# Nanobody mutations at the interface with ThiS

Target, the thiamine biosynthesis protein ThiS from Bacteroidota: MEVIVNNERTPITSNKLSALLDQLNIKESKGVAVAINDRVLPKKHWPTQTLKDQDKVTIIRATQGG

Starting nanobody, numbered sequentially along the chain: QVKLQESGGGLVQPGESLTLSCAVSVRSATIVQSGWYRQAPGKQREMVASILLNGNTNYLDSVKGRFTVSRDNTKNTVKLQMNSLKPEDTAIYYCNAIVVIGDDDYDYWGQGTQVTVSS

The two are predicted to dock like this:
């Protein structure tokens, strides 16, 4: 199964968003947003969100002061 | 605190254009998604267009090619250019923003602006 993370094809073995974030070494959620198919997923839904083959995942790092 | 203020609604004839504008006031928070929803009488509110912090856009299928969402970061405004308007586009249009504050995200809405396309 493959998803597209920030425009890069990314093989995954689990369909869970949390597993993808672990695979990407995203350990701190402060200032981070995730969009699936160009729609932001609120953080409260991250633990239960599943992914489909070819889903587009965008990791957004919010920058303070800018 | 985040405040949204819409403008630009009105009454138009089919085929005409309108530009909606949303002034976004924000302190100590980052807007990660903004955009526009609409609600017609007797219908559920639906997303019309959204734009992410990185510039990626998403559109309702029935407005693709006619509507364009844009963001001016220097003026903290979000605009919706609506071309080739149809009676089916008649609705109250709401500005929406999703902001990140620390570990939480929050959803903010404007009061809405009426768009009426005569039939």
């Amino acid at each position: 199964m493959e998803v597209i993370v920030n425009n890069e094809r990314t093989p995954i073995t689990s369909n869970k968003l949390s597993a993808l974030l672990d695979q990407l070494n995203i350990k701190e959620s402060k200032g981070v947003a995730v969009a699936i198919n160009d729609r932001v997923l609120p953080k409260k839904h991250w633990p239960t969100q599943t992914l489909k083959d070819q889903d587009k995942v965008t990791i957004i790092r919010a920058t303070q002061g800018g | 605190q985040v405040k949204l203020q819409e403008s630009g609604g009105g009454l138009v004839q089919p085929g005409e254009s309108l530009t909606l504008s949303c002034a976004v006031s924000v302190r100590s928070a980052t807007i990660v998604q903004s955009g526009w929803y609409r609600q017609a009488p007797g219908k559920q509110r639906e997303m019309v267009a959204s734009i992410l912090l990185n510039g990626n856009t998403n559109y309702l299928d029935s407005v693709k090619g006619r509507f364009t969402v844009s963001r001016d970061n220097t003026k903290n405004t979000v605009k919706l250019q609506m071309n080739s308007l149809k009676p089916e586009d008649t609705a109250i249009y709401y500005c929406n923003a999703i902001v990140v504050i620390g570990d939480d995200d929050y959803d903010y809405w404007g009061q809405g602006t009426q768009v009426t396309v005569s039939s």

All structures and binding effects described here were predicted by computation, and none was measured in a laboratory.

## CDR2 and the CDR3 loop

Step 1 introduced N58D in CDR2, where the asparagine had grazed target N37, D38 and R39. Predicted binding improved, and the variant became the incumbent, the best design so far. D58 only brushed target N37 and R39. Elsewhere, binder Y37 gained a hydrogen bond to R39, while the backbone of binder G102 lost one to target K43. A negative charge near the arginine may have helped.

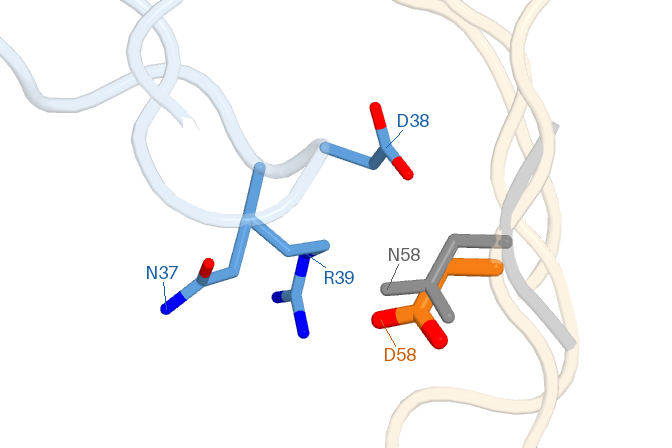
N58D beside target N37, D38 and R39, with the old side chain in gray, the new one in orange and target residues in blue. Here and below, any dashes link polar atoms that lie close in one sampled model; some don't hold up in repeat predictions, and the text doesn't count them.

Step 2 tested N54P+D103E. In CDR2, N54 had lain at the edge of target T58. In CDR3, D103 had rested on target K30, hydrogen-bonded to its backbone, and bonded to target K43 through its own backbone. The pair was predicted to bind more tightly and was carried forward. P54 and binder L52 both gained contact with target I60, while E103 kept the aspartate's contacts except the bond to K30. Added nonpolar cover of I60 was a plausible cause, but neither mutation was tested alone.

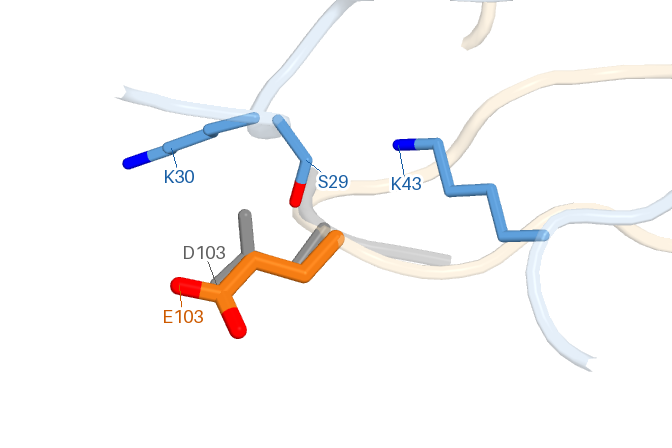
D103E with target S29, K30 and K43.

Step 3 applied T57Y to a CDR2 threonine that had only skimmed target D38. The variant was far inferior by the score and was discarded. It could not be placed reliably on the target. So faint an original contact did not explain this; the threonine may instead have supported the shape of CDR2.

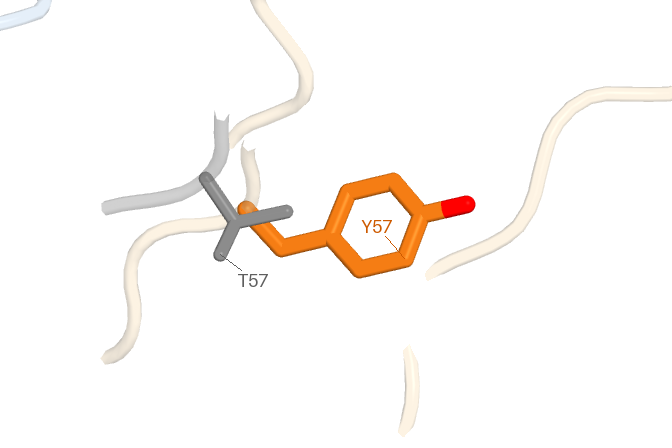
T57Y, with no target residue near enough to be drawn.

## CDR3 against target V40, P42 and K43

Step 4 combined I98V+D105Y. I98 had leaned on target V40, while D105 had lain against target P42 and K43 and hydrogen-bonded to the K43 backbone. Predicted binding was much weaker, so the incumbent stood. V98 scarcely reached V40. Y105 touched target A33, V40, P42 and K43 and bonded to the backbone of target V32, but the bonds from binder positions 103 and 105 to K43 disappeared. The tyrosine's wider contacts apparently did not offset those losses or the shorter side chain at 98.

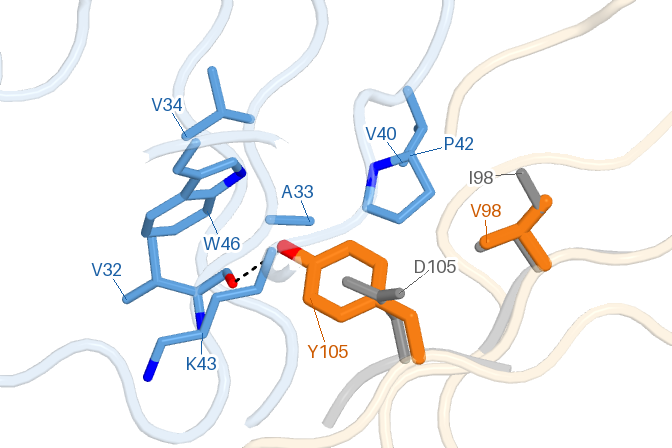
I98V+D105Y with target V32, A33, V40, P42 and K43.

Step 5 paired I101N+D105A. I101 had made no persistent target contact, whereas D105 had held target P42 and K43. This was a much poorer predicted binder and was dropped. Neither new residue engaged the target steadily, and binder V100 left target G31. Removing the aspartate probably loosened CDR3, although I101N could have contributed.

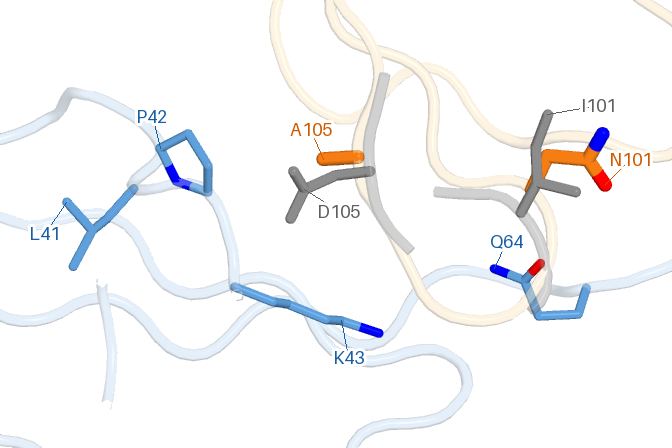
I101N+D105A with target L41, P42, K43 and Q64.

## CDR1 and the neighboring loops

Step 6 made T30I+Q33G in CDR1. T30 had sat against target A62, and Q33 had both covered target V40 and hydrogen-bonded to its backbone. Predicted binding fell sharply, and the incumbent was retained. I30 still met A62, but G33 lost the bond and nearly all contact with V40. Binder S50 gained a bond to the backbone of target D38, which seemingly could not replace the glutamine.

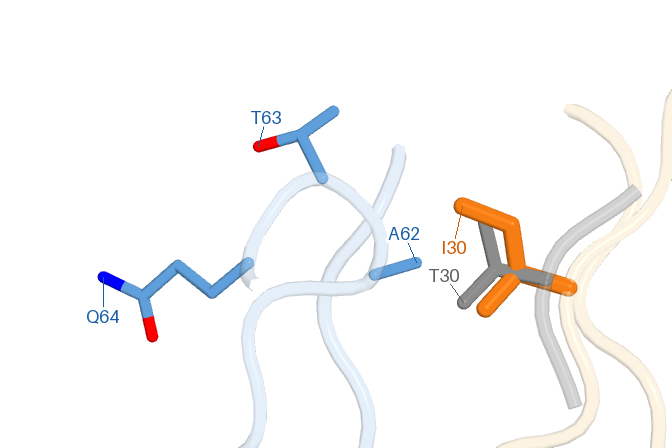
T30I with target A62, T63 and Q64.

In step 7, D58S+V100Q changed an aspartate lightly touching target N37, D38 and R39 and a CDR3 valine resting on target G31 and A62. The variant was predicted to bind far more weakly and was set aside. S58 met D38, and Q100 hydrogen-bonded to the backbone of target V32. Binder Q33 gained a bond to the D38 backbone, and binder D105 formed a salt bridge with target K43. However, binder N56 lost its bond to D38, binder G102 lost its backbone pairing with G31, and binder E103 left target K30. The new polar contacts appeared to cost more useful ones in both loops.

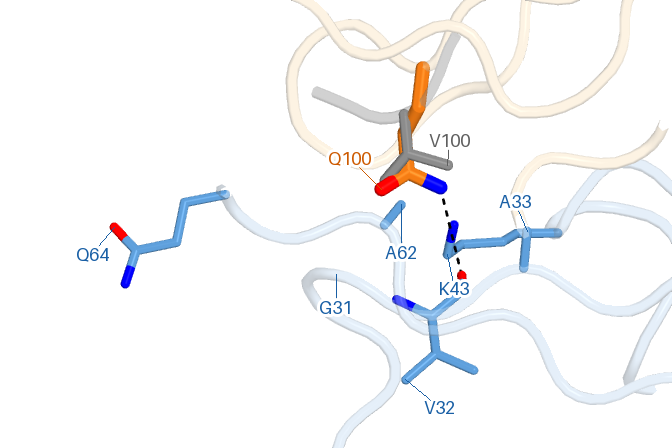
V100Q with target G31, V32, A33 and A62.

Step 8 examined D58Y+I98F. D58 had been in marginal contact with target N37, D38 and R39, and I98 had rested on target V40. Predicted binding was stronger, making this the new incumbent. Y58 lay against R39, and F98 spanned target V40 and P42. Aromatic rings can pack well against arginine and proline, so either mutation, or both, could have supplied the gain.

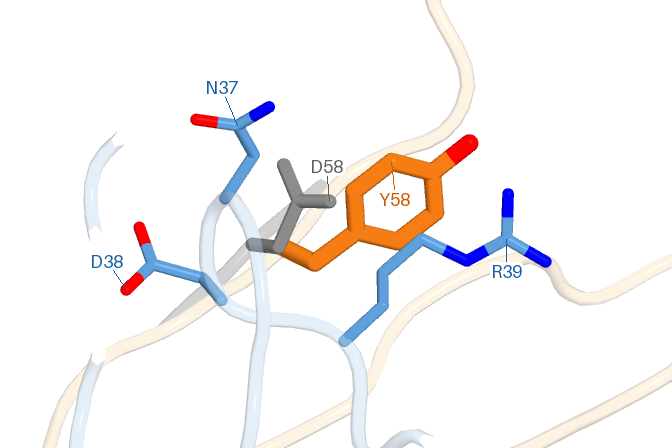
D58Y with target N37, D38 and R39.

Step 9 introduced I101L+G102F in CDR3. I101 had lacked a stable target contact, and G102 had paired its backbone with that of target G31. Predicted binding was essentially unchanged, and the mutations were not kept. L101 remained free of the target, F102 preserved the pairing, and binder D105 lost contact with target P42. A bond between backbones can survive a change of side chain, which may explain the tolerance.

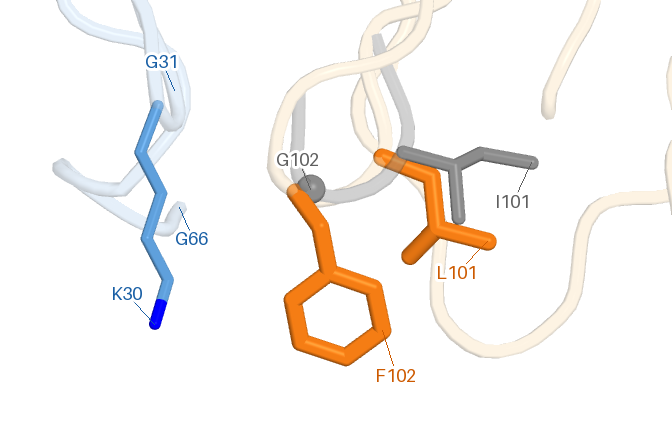
I101L+G102F with target K30, G31 and G66.

## CDR1 and CDR2 against the target's strands and the D38 loop

Step 10 tested V32W+T57N. Binder V32 had nestled against target A33 and I60, while T57 had just reached target D38. The pair proved far inferior by the score and was rejected. No dependable bound arrangement emerged. Tryptophan may have been too large for the valine's site, but position 57 had already given a similar result when changed alone.

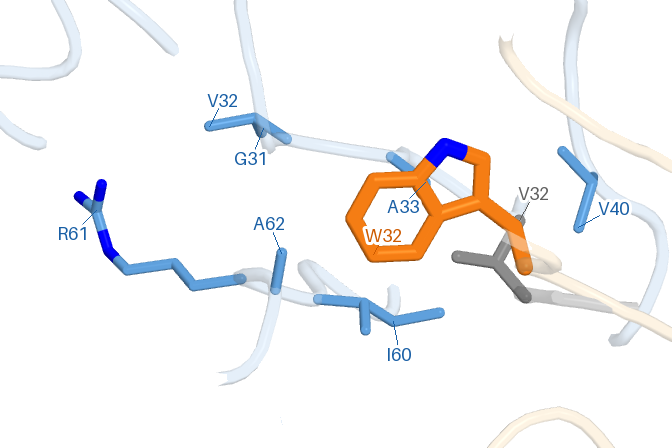
V32W with target A33, V40, I60 and A62.

Step 11 applied Q33G+Y58S, replacing the glutamine bonded to the backbone of target V40 and the tyrosine lying on target R39. The incumbent stayed, as predicted binding was greatly reduced. G33 hardly met V40, S58 only grazed target N37 and D38, and binder N56 no longer packed against D38. Binder S50 again bonded to the D38 backbone. Both small replacements probably left useful target surface uncovered.

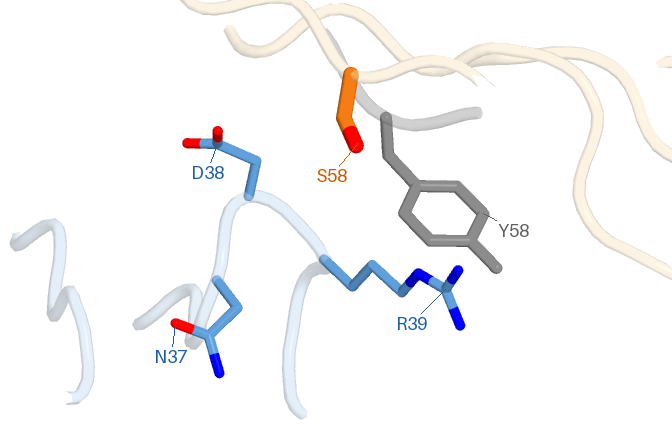
Y58S with target N37, D38 and R39.

Step 12 combined L52F+T57I. L52 had fitted among target A35, D38, T58 and I60, whereas T57 had been peripheral to D38. The result, a far poorer predicted binder, was not retained. F52 touched only target D38 and V40, and I57 had no lasting contact. Binder N56 lost both its bond and its packing with D38, and binder Y58 left target R39. Either mutation could have displaced CDR2.

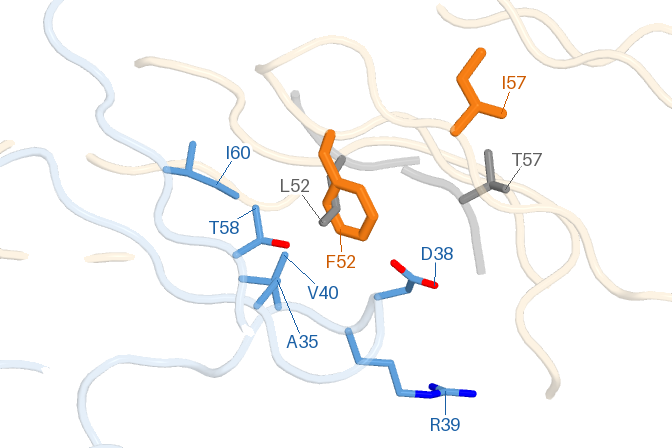
L52F+T57I with target A35, D38, V40, T58 and I60.

## Contacts near target A62, G31 and I60

Step 13 tried T30I alone, at the CDR1 contact with target A62. Predicted binding stayed about level, leaving the incumbent in place. I30 maintained that contact, suggesting that the threonine hydroxyl was dispensable. This pointed to Q33G as the main cause of the loss in step 6, although the background had since changed.

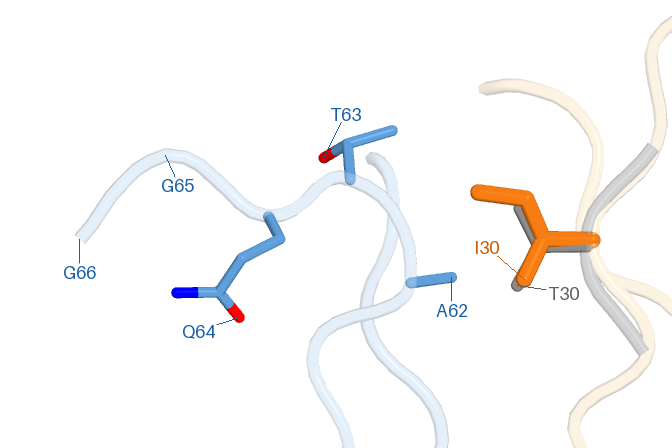
T30I with target A62, T63, Q64 and G65.

Step 14 made T30S+D105E, at the residues touching target A62 and target P42 and K43, respectively. The variant was comparable by the score and was not adopted. S30 left A62 and brushed target T63, Q64 and G65, while E105 reproduced the aspartate's contacts. Position 30 thus seemed permissive, and either acid appeared to serve at 105.

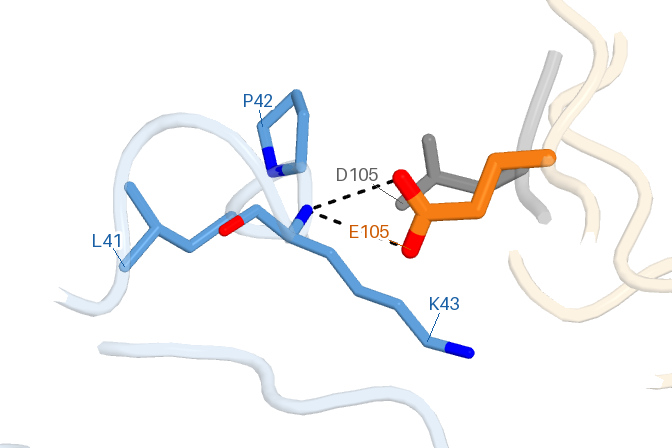
D105E with target L41, P42 and K43.

In step 15, L53T+V100I altered a CDR2 leucine on target I60 and the valine on target G31. Predicted binding was weaker, and the pair was discarded. T53 almost lost I60, while I100 reached target G31, V32 and A33. Reduced nonpolar cover of I60 may have outweighed the added contacts, though crowding by I100 was also possible.

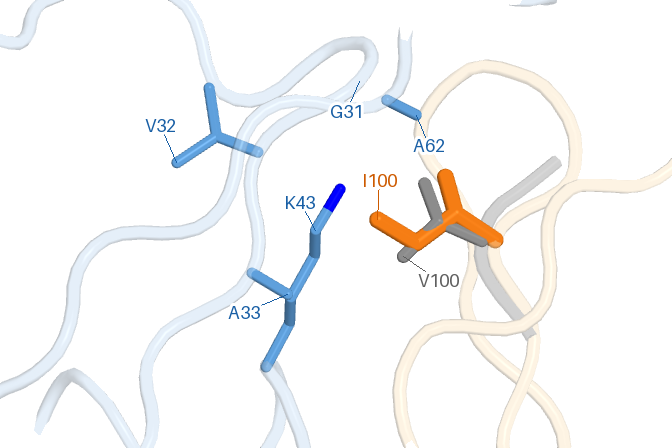
V100I with target G31, V32, A33 and A62.

Step 16 tested L52F+P54A. L52 had contacted target A35, D38, T58 and I60, and P54 had also rested on I60. The variant was predicted to bind much more weakly and did not replace the incumbent. F52 kept all but T58, A54 disengaged, and binder Q33 gained a bond to the D38 backbone. As in step 12, binder N56 and Y58 lost their hold on target D38 and R39. This recurrence suggested that phenylalanine at 52 shifted CDR2, although it was never tested alone.

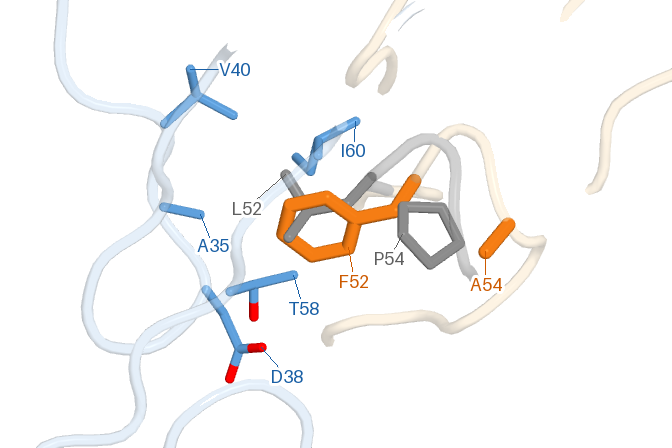
L52F+P54A with target A35, D38, T58 and I60.

## What the predictions favor at the ThiS surface

The best design came from step 8 and carried N54P+N58Y+I98F+D103E relative to the start. It was a far better predicted binder than the starting nanobody, and its interface was modelled with confidence.

Its sequence: QVKLQESGGGLVQPGESLTLSCAVSVRSATIVQSGWYRQAPGKQREMVASILLPGNTYYLDSVKGRFTVSRDNTKNTVKLQMNSLKPEDTAIYYCNAFVVIGEDDYDYWGQGTQVTVSS

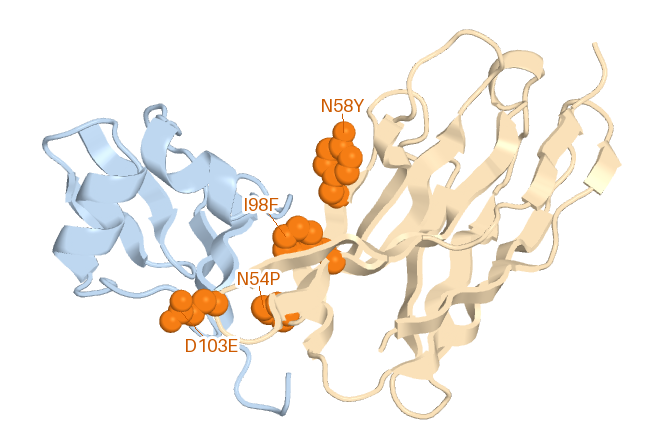
The final complex, with the target in pale blue, the binder in pale orange and side chains that differ from the start as orange spheres.

The predictions favor moderately sized nonpolar residues around target I60, supplied by binder V32, L52, L53 and P54. Beside them, they favor binder N56 bonding to target D38 and a tyrosine at 58 lying on target R39. Target V40 is well served by binder Q33, which bonds to its backbone, and F98, which also covers target P42. Further along CDR3, the predictions favor valine at 100 and the backbone at 102 against target G31, and acidic residues at 103 and 105 near target K30 and K43. Positions 30 and 101 and the side chain at 102 appear more tolerant.

The predictions argue against replacing binder T57, enlarging V32 or L52, shrinking Q33, L53, P54 or Y58, and removing the acid at 105. Apart from T57Y, these warnings rest on paired mutations, so individual responsibility is uncertain. Extra contacts are not favored when they come at the expense of the hydrogen bonds to target G31, D38, V40 and K43.